Client: How does the starting nanobody sit on its target, a DUF4031 domain-containing protein from Actinomycetota?

Target: MIYVDSPVWPAHGRLWAHLVSDTSLAELHIFAELLGAPRRGFDRDHYDIPSERVPVAIWLGAQATTSRHIARMLRAAGLRRPKHLTTPRPDLPVFLG

Starting nanobody: QVQLVESGGGSVQPGGSLRLSCVVSGYGVSTFSKGWFRQVPGKGLEWVSGINPKDGNTYYADSVKGRFTISQDNAKNTVYLQMNSLKPEDTAMYYCAARDNSRYSIAESLYWGKGTQVTVSS

Predicted complex (target, then binder):
């Protein structure tokens, strides 16, 4: 599942939120691509996304959650196993074909 | 069993208008989020607009704000995209998308139409 917190982190004249997956980095990268979040916004285990993108993330199926929950998941990153190395199937229809 | 059928695409001159429609059919689709993506050949997908079925809030990409309006007819499970002041850079295949909010997997929660072509040129 994809999670997003409230956009409360100021940087570069904008407010930012964290985007994480509780499943895999592969899921997170696919979601970020659909969201239009650039790869440079990725930092080890999450994306930083600007406040303008938070409603789009929720529309795409990210679950709004607390910064505390996000922080717990990031601290437990060593426990987040890449058990989905074979899971990301490109089930998006005709976009590339 | 969920199906999305777009219509309303075509060719217009710059500054013109088009209205896209998408009929969403299937069990439980009235609760799905609905929206539009577009793709220029050889480029990635771009999210255009979305509407949340719960609160009716609408969302737009910065590139289309003030020119495009998303709306829905809940009785018909139909979502519309009114496109005004069209520019050549709006030329793309436009896809209707719907999201089943009861599913957690992105790949299994998104449904797509076949697309409708919009061409803006002189």
């Amino acid at each position: 599942m994809i999670y997003v917190d409230s956009p409360v982190w100021p940087a570069h004249g904008r407010l930012w939120a964290h985007l994480v997956s509780d499943t895999s980095l592969a899921e997170l990268h696919i979601f970020a691509e659909l969201l239009g979040a650039p790869r440079r916004g990725f930092d080890r285990d999450h994306y930083d996304i600007p406040s303008e993108r938070v409603p789009v993330a929720i529309w795409l199926g990210a679950q709004a959650t607390t910064s505390r929950h996000i922080a717990r998941m990031l601290r437990a990153a060593g426990l987040r196993r890449p058990k989905h190395l074979t899971t990301p199937r490109p089930d998006l229809p005709v976009f590339l074909g | 069993q969920v199906q999305l059928v777009e219509s309303g695409g075509g060719s217009v001159q710059p500054g013109g208008s088009l209205r896209l429609s998408c009929v969403v059919s299937g069990y439980g689709v009235s609760t799905f989020s609905k929206g539009w993506f577009r793709q220029v050949p050889g480029k990635g997908l771009e999210w255009v607009s979305g509407i949340n079925p719960k609160d009716g809030n609408t969302y737009y990409a910065d590139s289309v704000k003030g020119r495009f309006t998303i709306s829905q007819d809940n009785a018909k499970n139909t979502v519309y995209l009114q496109m005004n002041s069209l520019k050549p850079e709006d030329t793309a295949m436009y896809y209707c998308a719907a999201r089943d909010n009861s599913r957690y997997s992105i790949a299994e929660s998104l449904y797509w139409g076949k697309g409708t072509q919009v061409t803006v040129s002189s």

Consultant: Every structure and binding effect here is computed, not measured. Numbering runs sequentially along each chain, without an antibody scheme.

The nanobody surrounds target Trp59, packing Ser33, Phe37 and Trp47 against it and making backbone hydrogen bonds through Lys34 and Ile51. Binder Tyr59 lies on target Pro55. In CDR3, Arg99 meets target Leu60 and Gly61, Tyr104 meets target Met1, and Ile106 meets target Phe31.

Client: Is swapping Ser33 to Met and Tyr59 to Leu likely to strengthen binding?

Consultant: Yes, likely, and this mutant becomes the current lead. Met33 in CDR1 stays against target Trp59, while Leu59 in CDR2 keeps target Pro55 and also reaches that tryptophan. Extra nonpolar packing may outweigh Ile51's lost hydrogen bond, though neither swap is tested alone.

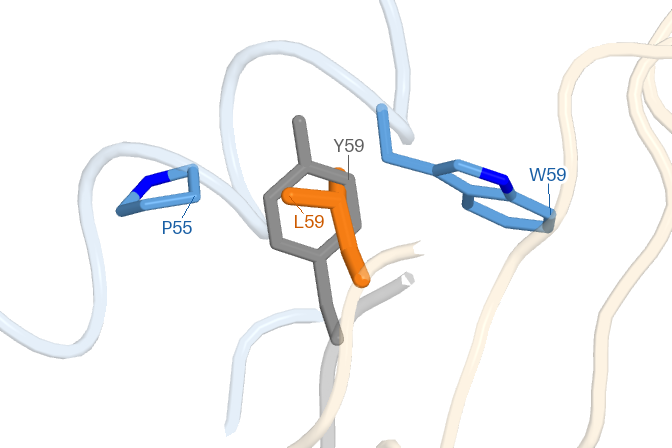
Tyr59 to Leu beside target Pro55 and Trp59; close-ups show old side chains gray, new ones orange and target residues blue. Each close-up shows one of several predicted models, with close polar atoms joined by dashes; the text follows the consensus of the predictions, so the two can differ.

Client: Do Asn57 to Thr and Leu59 to Tyr make it bind better?

Consultant: No, predicted binding stays about the same. CDR2 position 57 has no stable contact either way, and tyrosine covers target Pro55 and Trp59 as leucine does. Binder Asp62 nears the like-charged target Glu52 without evident cost.

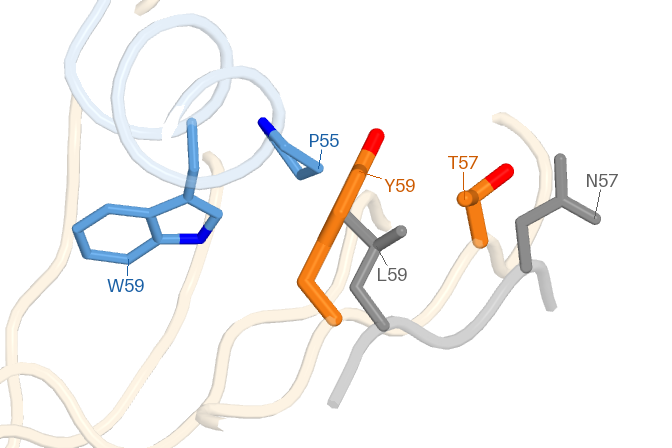
Leu59 to Tyr and Asn57 to Thr, with target Pro55 and Trp59.

Client: Characterise the effect of Ile51 to Ala with Tyr104 to Arg.

Consultant: Neutral: computed binding hardly moves. Either residue at 51 only grazes target Trp59. Arg104 trades the tyrosine's packing on target Met1 for faint contact with it and target Glu27. Neither swap is kept.

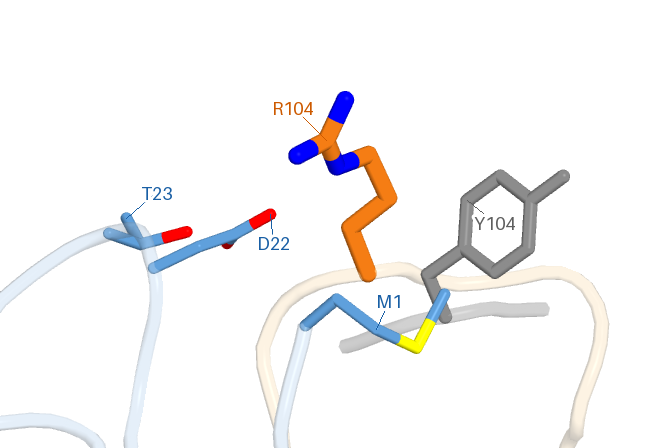
Tyr104 to Arg near target Met1, Asp22 and Thr23.

Client: Are Leu59 to Pro and Arg99 to Tyr likely to help?

Consultant: No, they probably weaken binding greatly. In the current lead, Leu59 covers target Pro55 and Trp59, while Arg99 packs on target Leu60 and hydrogen-bonds to the neighbouring backbone. The mutant has no reliable placement, so its contacts are unknown. Proline might distort the CDR2 strand.

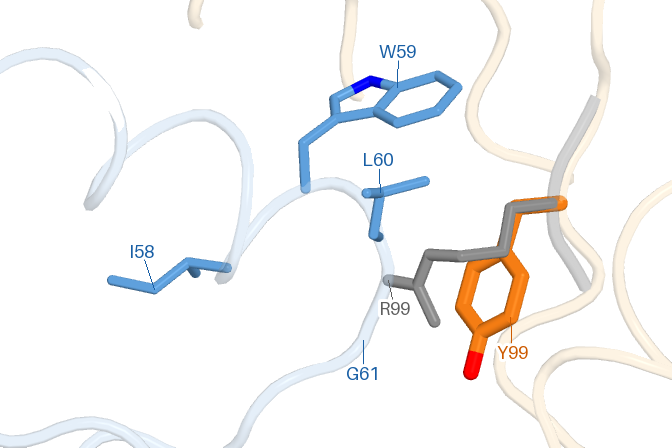
Arg99 to Tyr, laid onto the earlier pose, with target Ile58, Trp59, Leu60 and Gly61.

Client: Does Met33 to Lys with Ile106 to Leu improve binding?

Consultant: No, the prediction is much the same. Lys33 packs on target Trp59 as methionine does, presumably through its long carbon chain. Leu106 keeps target Leu34 and adds target Phe31 and Pro90, to no clear benefit.

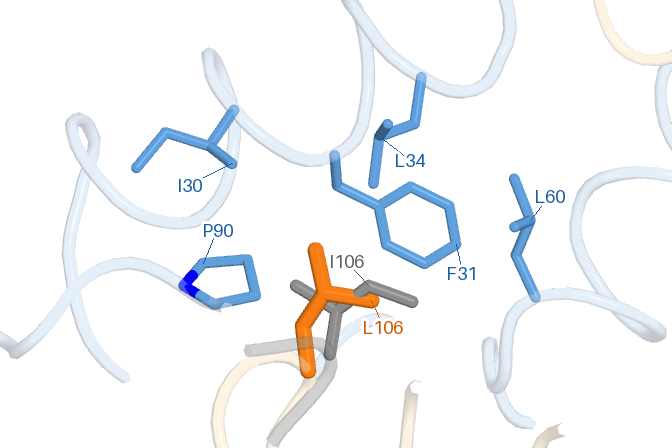
Ile106 to Leu among target Ile30, Phe31, Leu34, Leu60 and Pro90.

Client: How would you characterise Met33 to Asn with Tyr104 to Arg?

Consultant: Strongly favourable in the prediction, making this the current lead. The pose shifts. Asn33 still packs on target Trp59 and now hydrogen-bonds to its backbone. Arg104 retains target Met1 and forms a salt bridge with target Asp22. Binder Ile51 regains its backbone bond, and Arg99 gains one to target Gly61.

Arg104 made no such bridge alongside Ala51, so its value may depend on the pose and the accompanying residues.

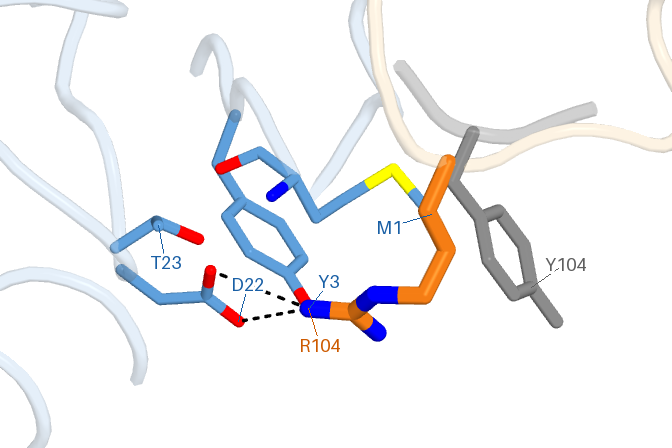
Tyr104 to Arg with target Met1, Tyr3, Asp22 and Thr23.

Client: Are Arg99 to Phe and Ile106 to Thr likely to strengthen binding?

Consultant: No, probably neutral. Phe99 stays on target Leu60 but loses arginine's hydrogen bonds to the target backbone. The smaller, more polar Thr106 merely brushes target Phe31 and its surroundings. Those bonds and that packing appear dispensable here.

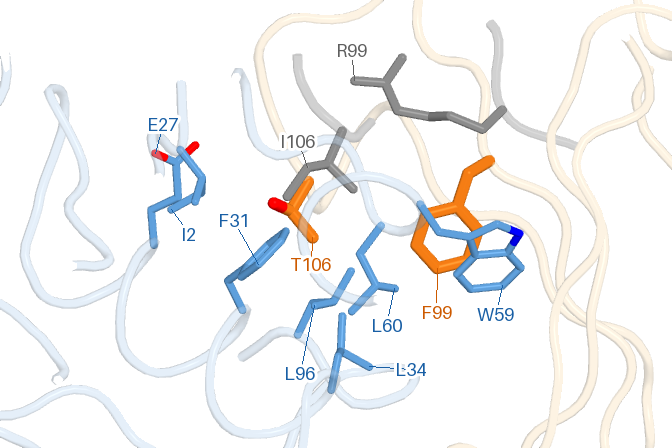
Ile106 to Thr and Arg99 to Phe, with target residues including Phe31, Leu34 and Leu60.

Client: Do Gly35 to Gln and Ser105 to Pro give tighter binding?

Consultant: No, it is expected to stay level. Where glycine hardly touches target Trp59, Gln35 in CDR1 hydrogen-bonds to it, and Pro105 in CDR3 newly grazes target Glu27. The pose moves, adding packing on target Leu34, Val56 and Leu60, but binder Asn33 and Ile51 lose their hydrogen bonds and Phe37 leaves the tryptophan. Gains and losses may cancel.

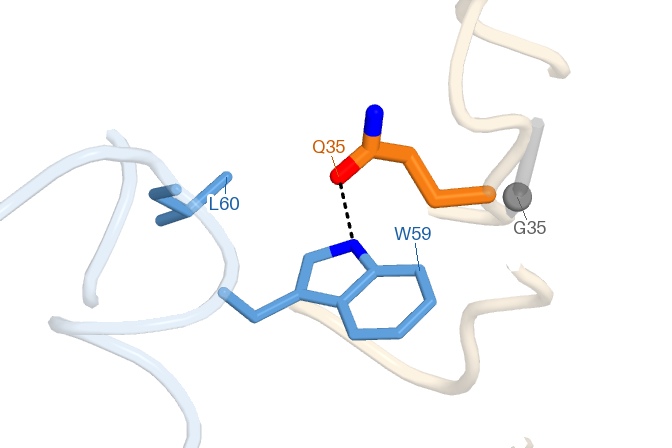
Gly35 to Gln near target Trp59 and Leu60, with the old binder laid onto the new pose.

Client: Characterise Arg99 to Thr together with Asn101 to Ile.

Consultant: Favourable: predicted binding improves, and this becomes the current lead. Thr99 gives up arginine's hydrogen bonds but keeps target Leu60, which binder Ile106 now joins. Ile101 extends asparagine's light touch on target Trp59 to its neighbours Ile58 and Gly61. Less polar side chains may suit this greasy patch, though the contacts explain the gain only partly.

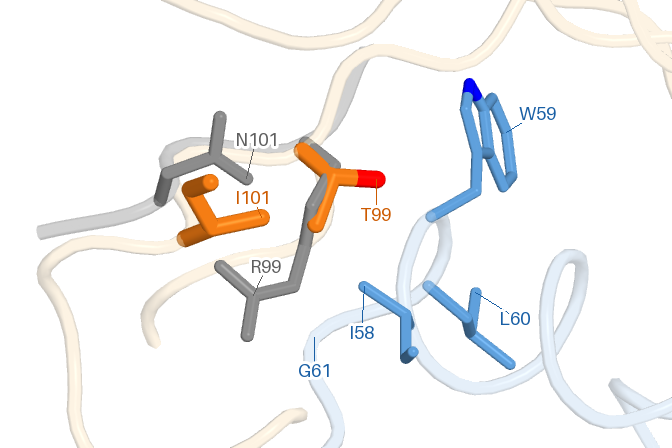
Arg99 to Thr and Asn101 to Ile beside target Ile58, Trp59, Leu60 and Gly61.

Client: Is Gly35 to Ala with Ser105 to Lys likely to help?

Consultant: No, it probably weakens binding sharply. Positions 35 and 105 still only skim target Trp59 and Glu27 respectively. However, binder Phe37 and Trp47 both lose the tryptophan, and Ile106 leaves target Leu60. New packing on target Phe95 and Glu27 apparently cannot compensate. Size at 35 is an unconvincing explanation, since glutamine was tolerated in an earlier lead.

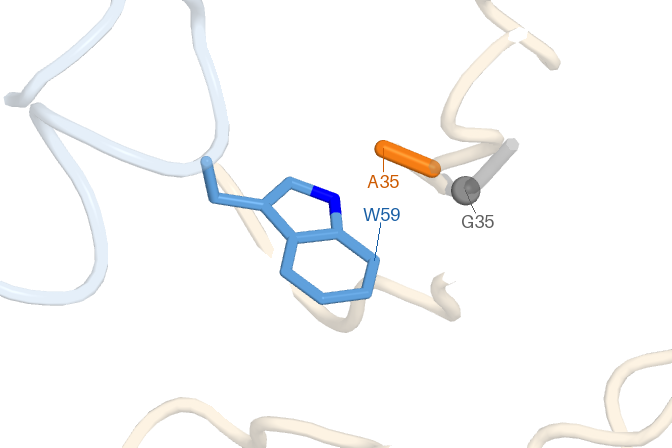
Gly35 to Ala by target Trp59, with the old binder laid onto the new pose.

Client: Does it bind better with Thr99 to Ile and Ile106 to Gly?

Consultant: No, modelled binding is about the same. Ile99 keeps target Leu60 and adds target Trp59, while Gly106 surrenders the packing on target Phe31, Leu34 and Leu60. Either one offsets the other, or 106 matters less than its contacts suggest.

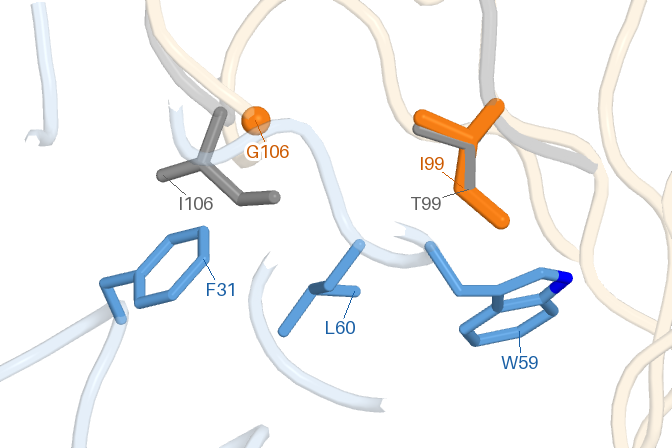
Ile106 to Gly and Thr99 to Ile near target Phe31, Trp59 and Leu60, with the old binder laid onto the new pose.

Client: What is the effect of Ile51 to Leu plus Ile106 to Met?

Consultant: Neutral, by prediction. Leu51 preserves the bond to target Trp59, as suits an interaction made through the backbone. Met106 keeps target Phe31 and exchanges target Leu34 and Leu60 for Glu27 and Ile30, seemingly an even trade.

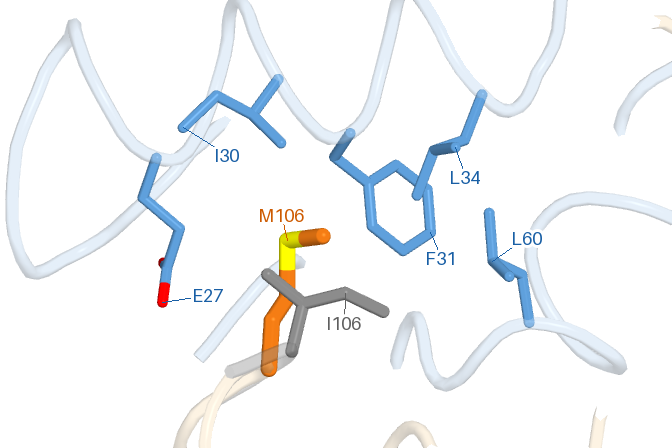
Ile106 to Met among target Glu27, Ile30, Phe31, Leu34 and Leu60.

Client: Are Lys34 to Ile and Arg104 to Ile likely to strengthen binding?

Consultant: No, they probably weaken it badly. Binder position 34 has little contact before or after. Arg104 packs on target Met1, shares a backbone hydrogen bond with it and pairs with target Asp22; uncharged isoleucine loses all three. That is the likelier cause, although the swaps are not separated.

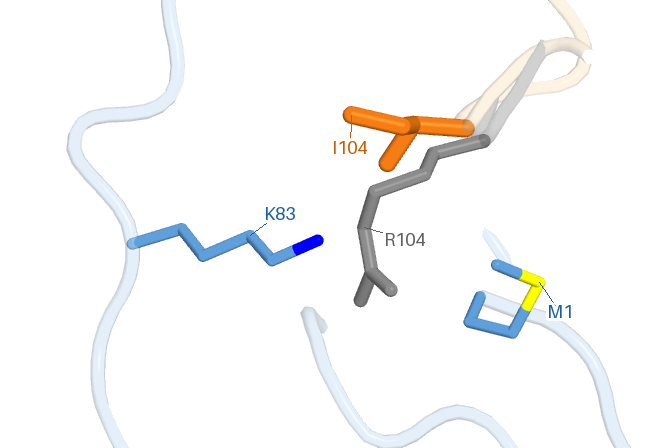
Arg104 to Ile with target Met1 and Lys83, the old binder laid onto the new pose.

Client: Do Gly50 to Asn and Thr99 to Ser improve binding?

Consultant: No, predicted binding is far worse, and no dependable pose emerges. In the current lead, Gly50 in CDR2 lies just against target Trp59 and Thr99 rests on target Leu60. Asparagine could crowd the tryptophan, while serine lacks threonine's methyl group for packing.

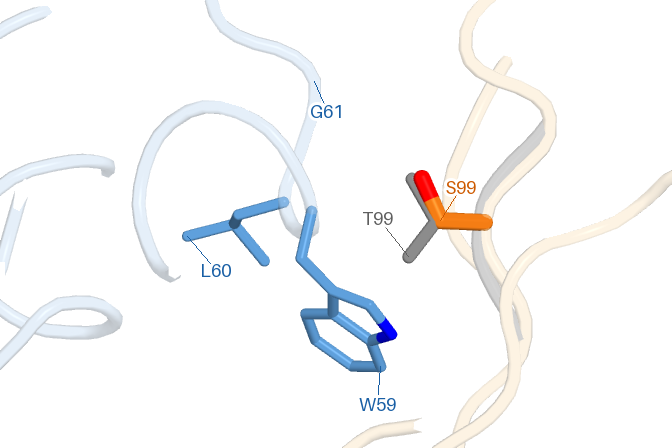
Thr99 to Ser, laid onto the earlier pose, with target Trp59, Leu60 and Gly61.

Client: Characterise Gly50 to Ile with Arg104 to Val.

Consultant: Very unfavourable in the prediction. Ile50 gains packing on target Val56 and Trp59, but binder Trp47 and Leu59 lose the tryptophan, as though displaced. Val104 still touches target Met1, without the backbone bond or salt bridge. Either swap could be costly.

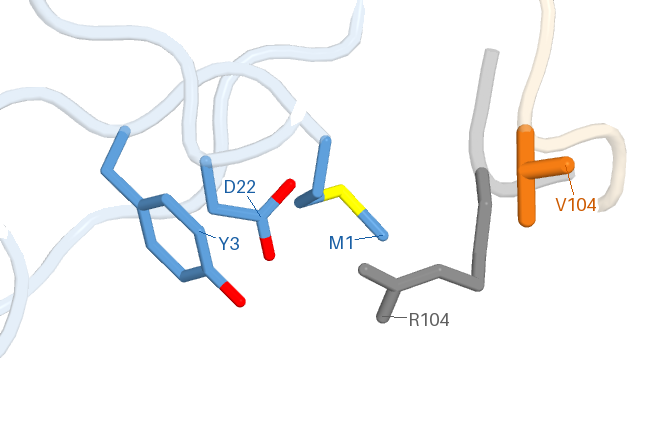
Arg104 to Val near target Met1, Tyr3 and Asp22.

Client: Is Asn33 to Tyr with Ile101 to Ser likely to help?

Consultant: No, binding probably falls steeply. Tyr33 packs on target Trp59 but lacks asparagine's bond to its backbone, and Ser101 loses isoleucine's light contacts. Binder Ile51 and Leu59 also lose their hold on the tryptophan, although Lys34 gains a backbone bond. The bulky ring may unsettle the fit.

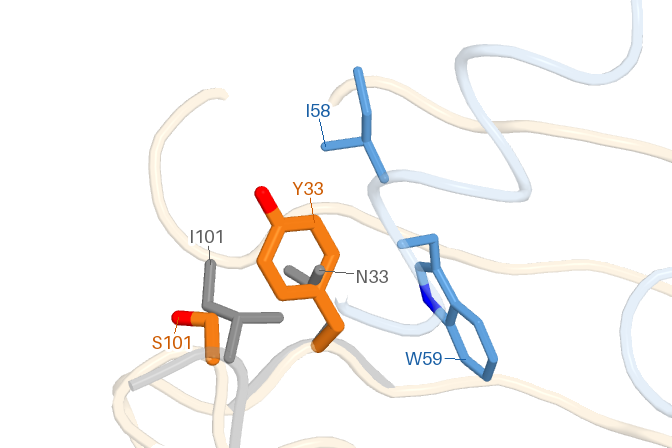
Asn33 to Tyr and Ile101 to Ser by target Ile58 and Trp59, with the old binder laid onto the new pose.

Client: Do Gly50 to Phe and Leu59 to Met make it bind better?

Consultant: No, it is expected to bind far worse. Phe50 presses on target Val56 and Trp59, while Met59 keeps only target Pro55. Binder Trp47 again loses the tryptophan, and Ile106 loses target Leu60. With Arg104 retained this time, crowding at 50 looks more suspect.

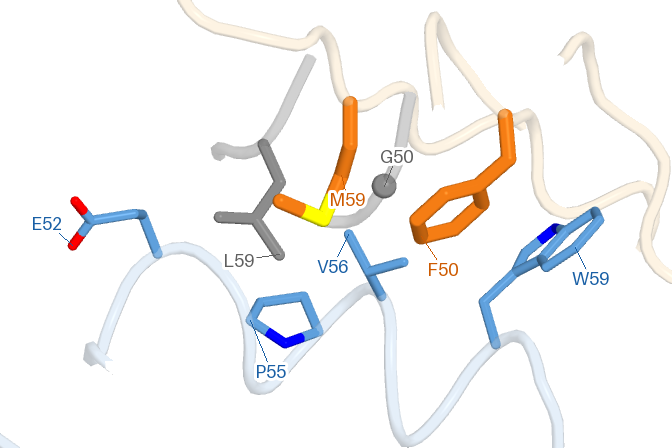
Leu59 to Met and Gly50 to Phe, with target Glu52, Pro55, Val56 and Trp59.

Client: How would you characterise Gly50 to Leu with Arg104 to Ile?

Consultant: Unfavourable: computed binding suffers heavily. Leu50 also packs on target Val56 and Trp59, and binder Trp47 and Leu59 come off the tryptophan. Ile104 loses the bridge to target Asp22 and scarcely reaches target Met1. Added hydrophobic bulk seems a poor exchange for the existing fit.

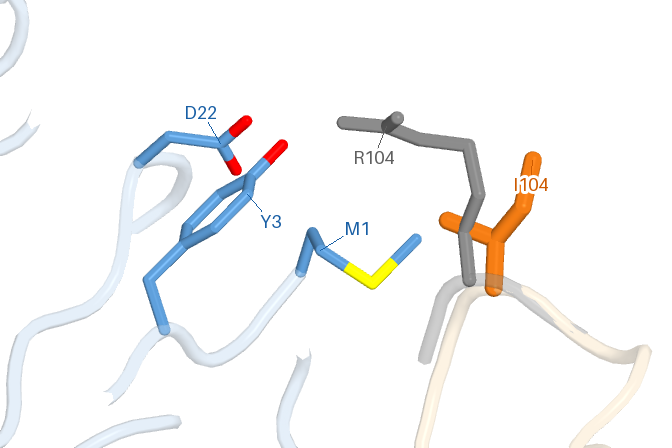
Arg104 to Ile beside target Met1, Tyr3 and Asp22.

Client: Are Gly50 to Ala and Ile106 to Ala likely to strengthen binding?

Consultant: No, they probably weaken it greatly, leaving no trustworthy pose. Ala106 shortens the side chain covering target Phe31, Leu34 and Leu60, but glycine there was tolerated alongside Ile99. Suspicion therefore leans toward Ala50, where even a methyl group might crowd target Trp59.

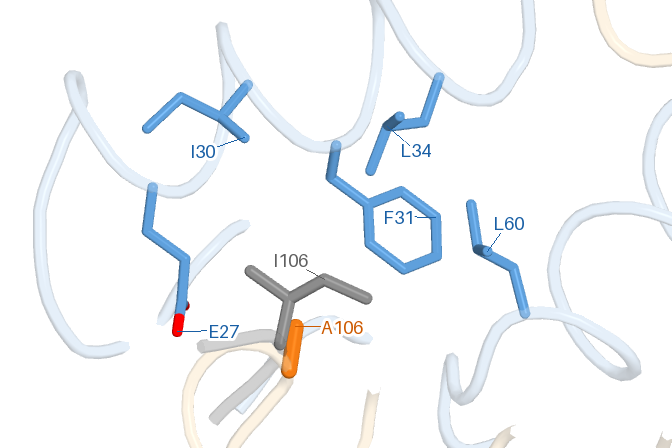
Ile106 to Ala, laid onto the earlier pose, with target Glu27, Ile30, Phe31, Leu34 and Leu60.

Client: Which design comes out best overall?

Consultant: The current lead, carrying Ser33 to Asn, Tyr59 to Leu, Arg99 to Thr, Asn101 to Ile and Tyr104 to Arg. It is predicted to bind far better than the start, with a confidently modelled interface.

Its sequence: QVQLVESGGGSVQPGGSLRLSCVVSGYGVSTFNKGWFRQVPGKGLEWVSGINPKDGNTLYADSVKGRFTISQDNAKNTVYLQMNSLKPEDTAMYYCAATDISRRSIAESLYWGKGTQVTVSS

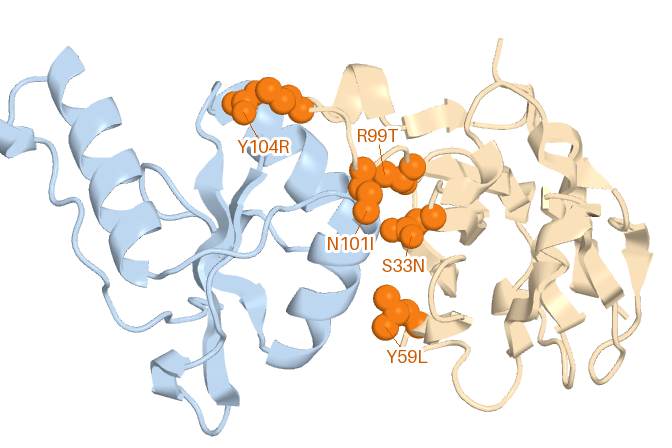
The whole final complex, target pale blue and binder pale orange, with side chains that differ from the start as orange spheres.

Client: What does this target want from a binder?

Consultant: The predictions favour enclosing target Trp59 with the binder's aromatic Phe37 and Trp47, plus leucine or tyrosine at 59, which also covers target Pro55. Asn33's small amide and the backbone of residue 51 supply hydrogen bonds. They also favour positively charged Arg104, reaching target Asp22 and Met1.

Target Leu60 suits an uncharged packing residue at binder 99, such as threonine or isoleucine, with Ile101 nearby. Binder Ile106, Leu110 and Trp112 cover the nonpolar patch around target Leu34, though 106 tolerates considerable variety.

The predictions argue against any side chain at binder 50, aliphatic replacements for Arg104, and swaps that pull Trp47 off the target's tryptophan. Tyr33 and Pro59 also appear only in poor mutants. Because every mutant pairs two swaps, each single-position preference remains an inference.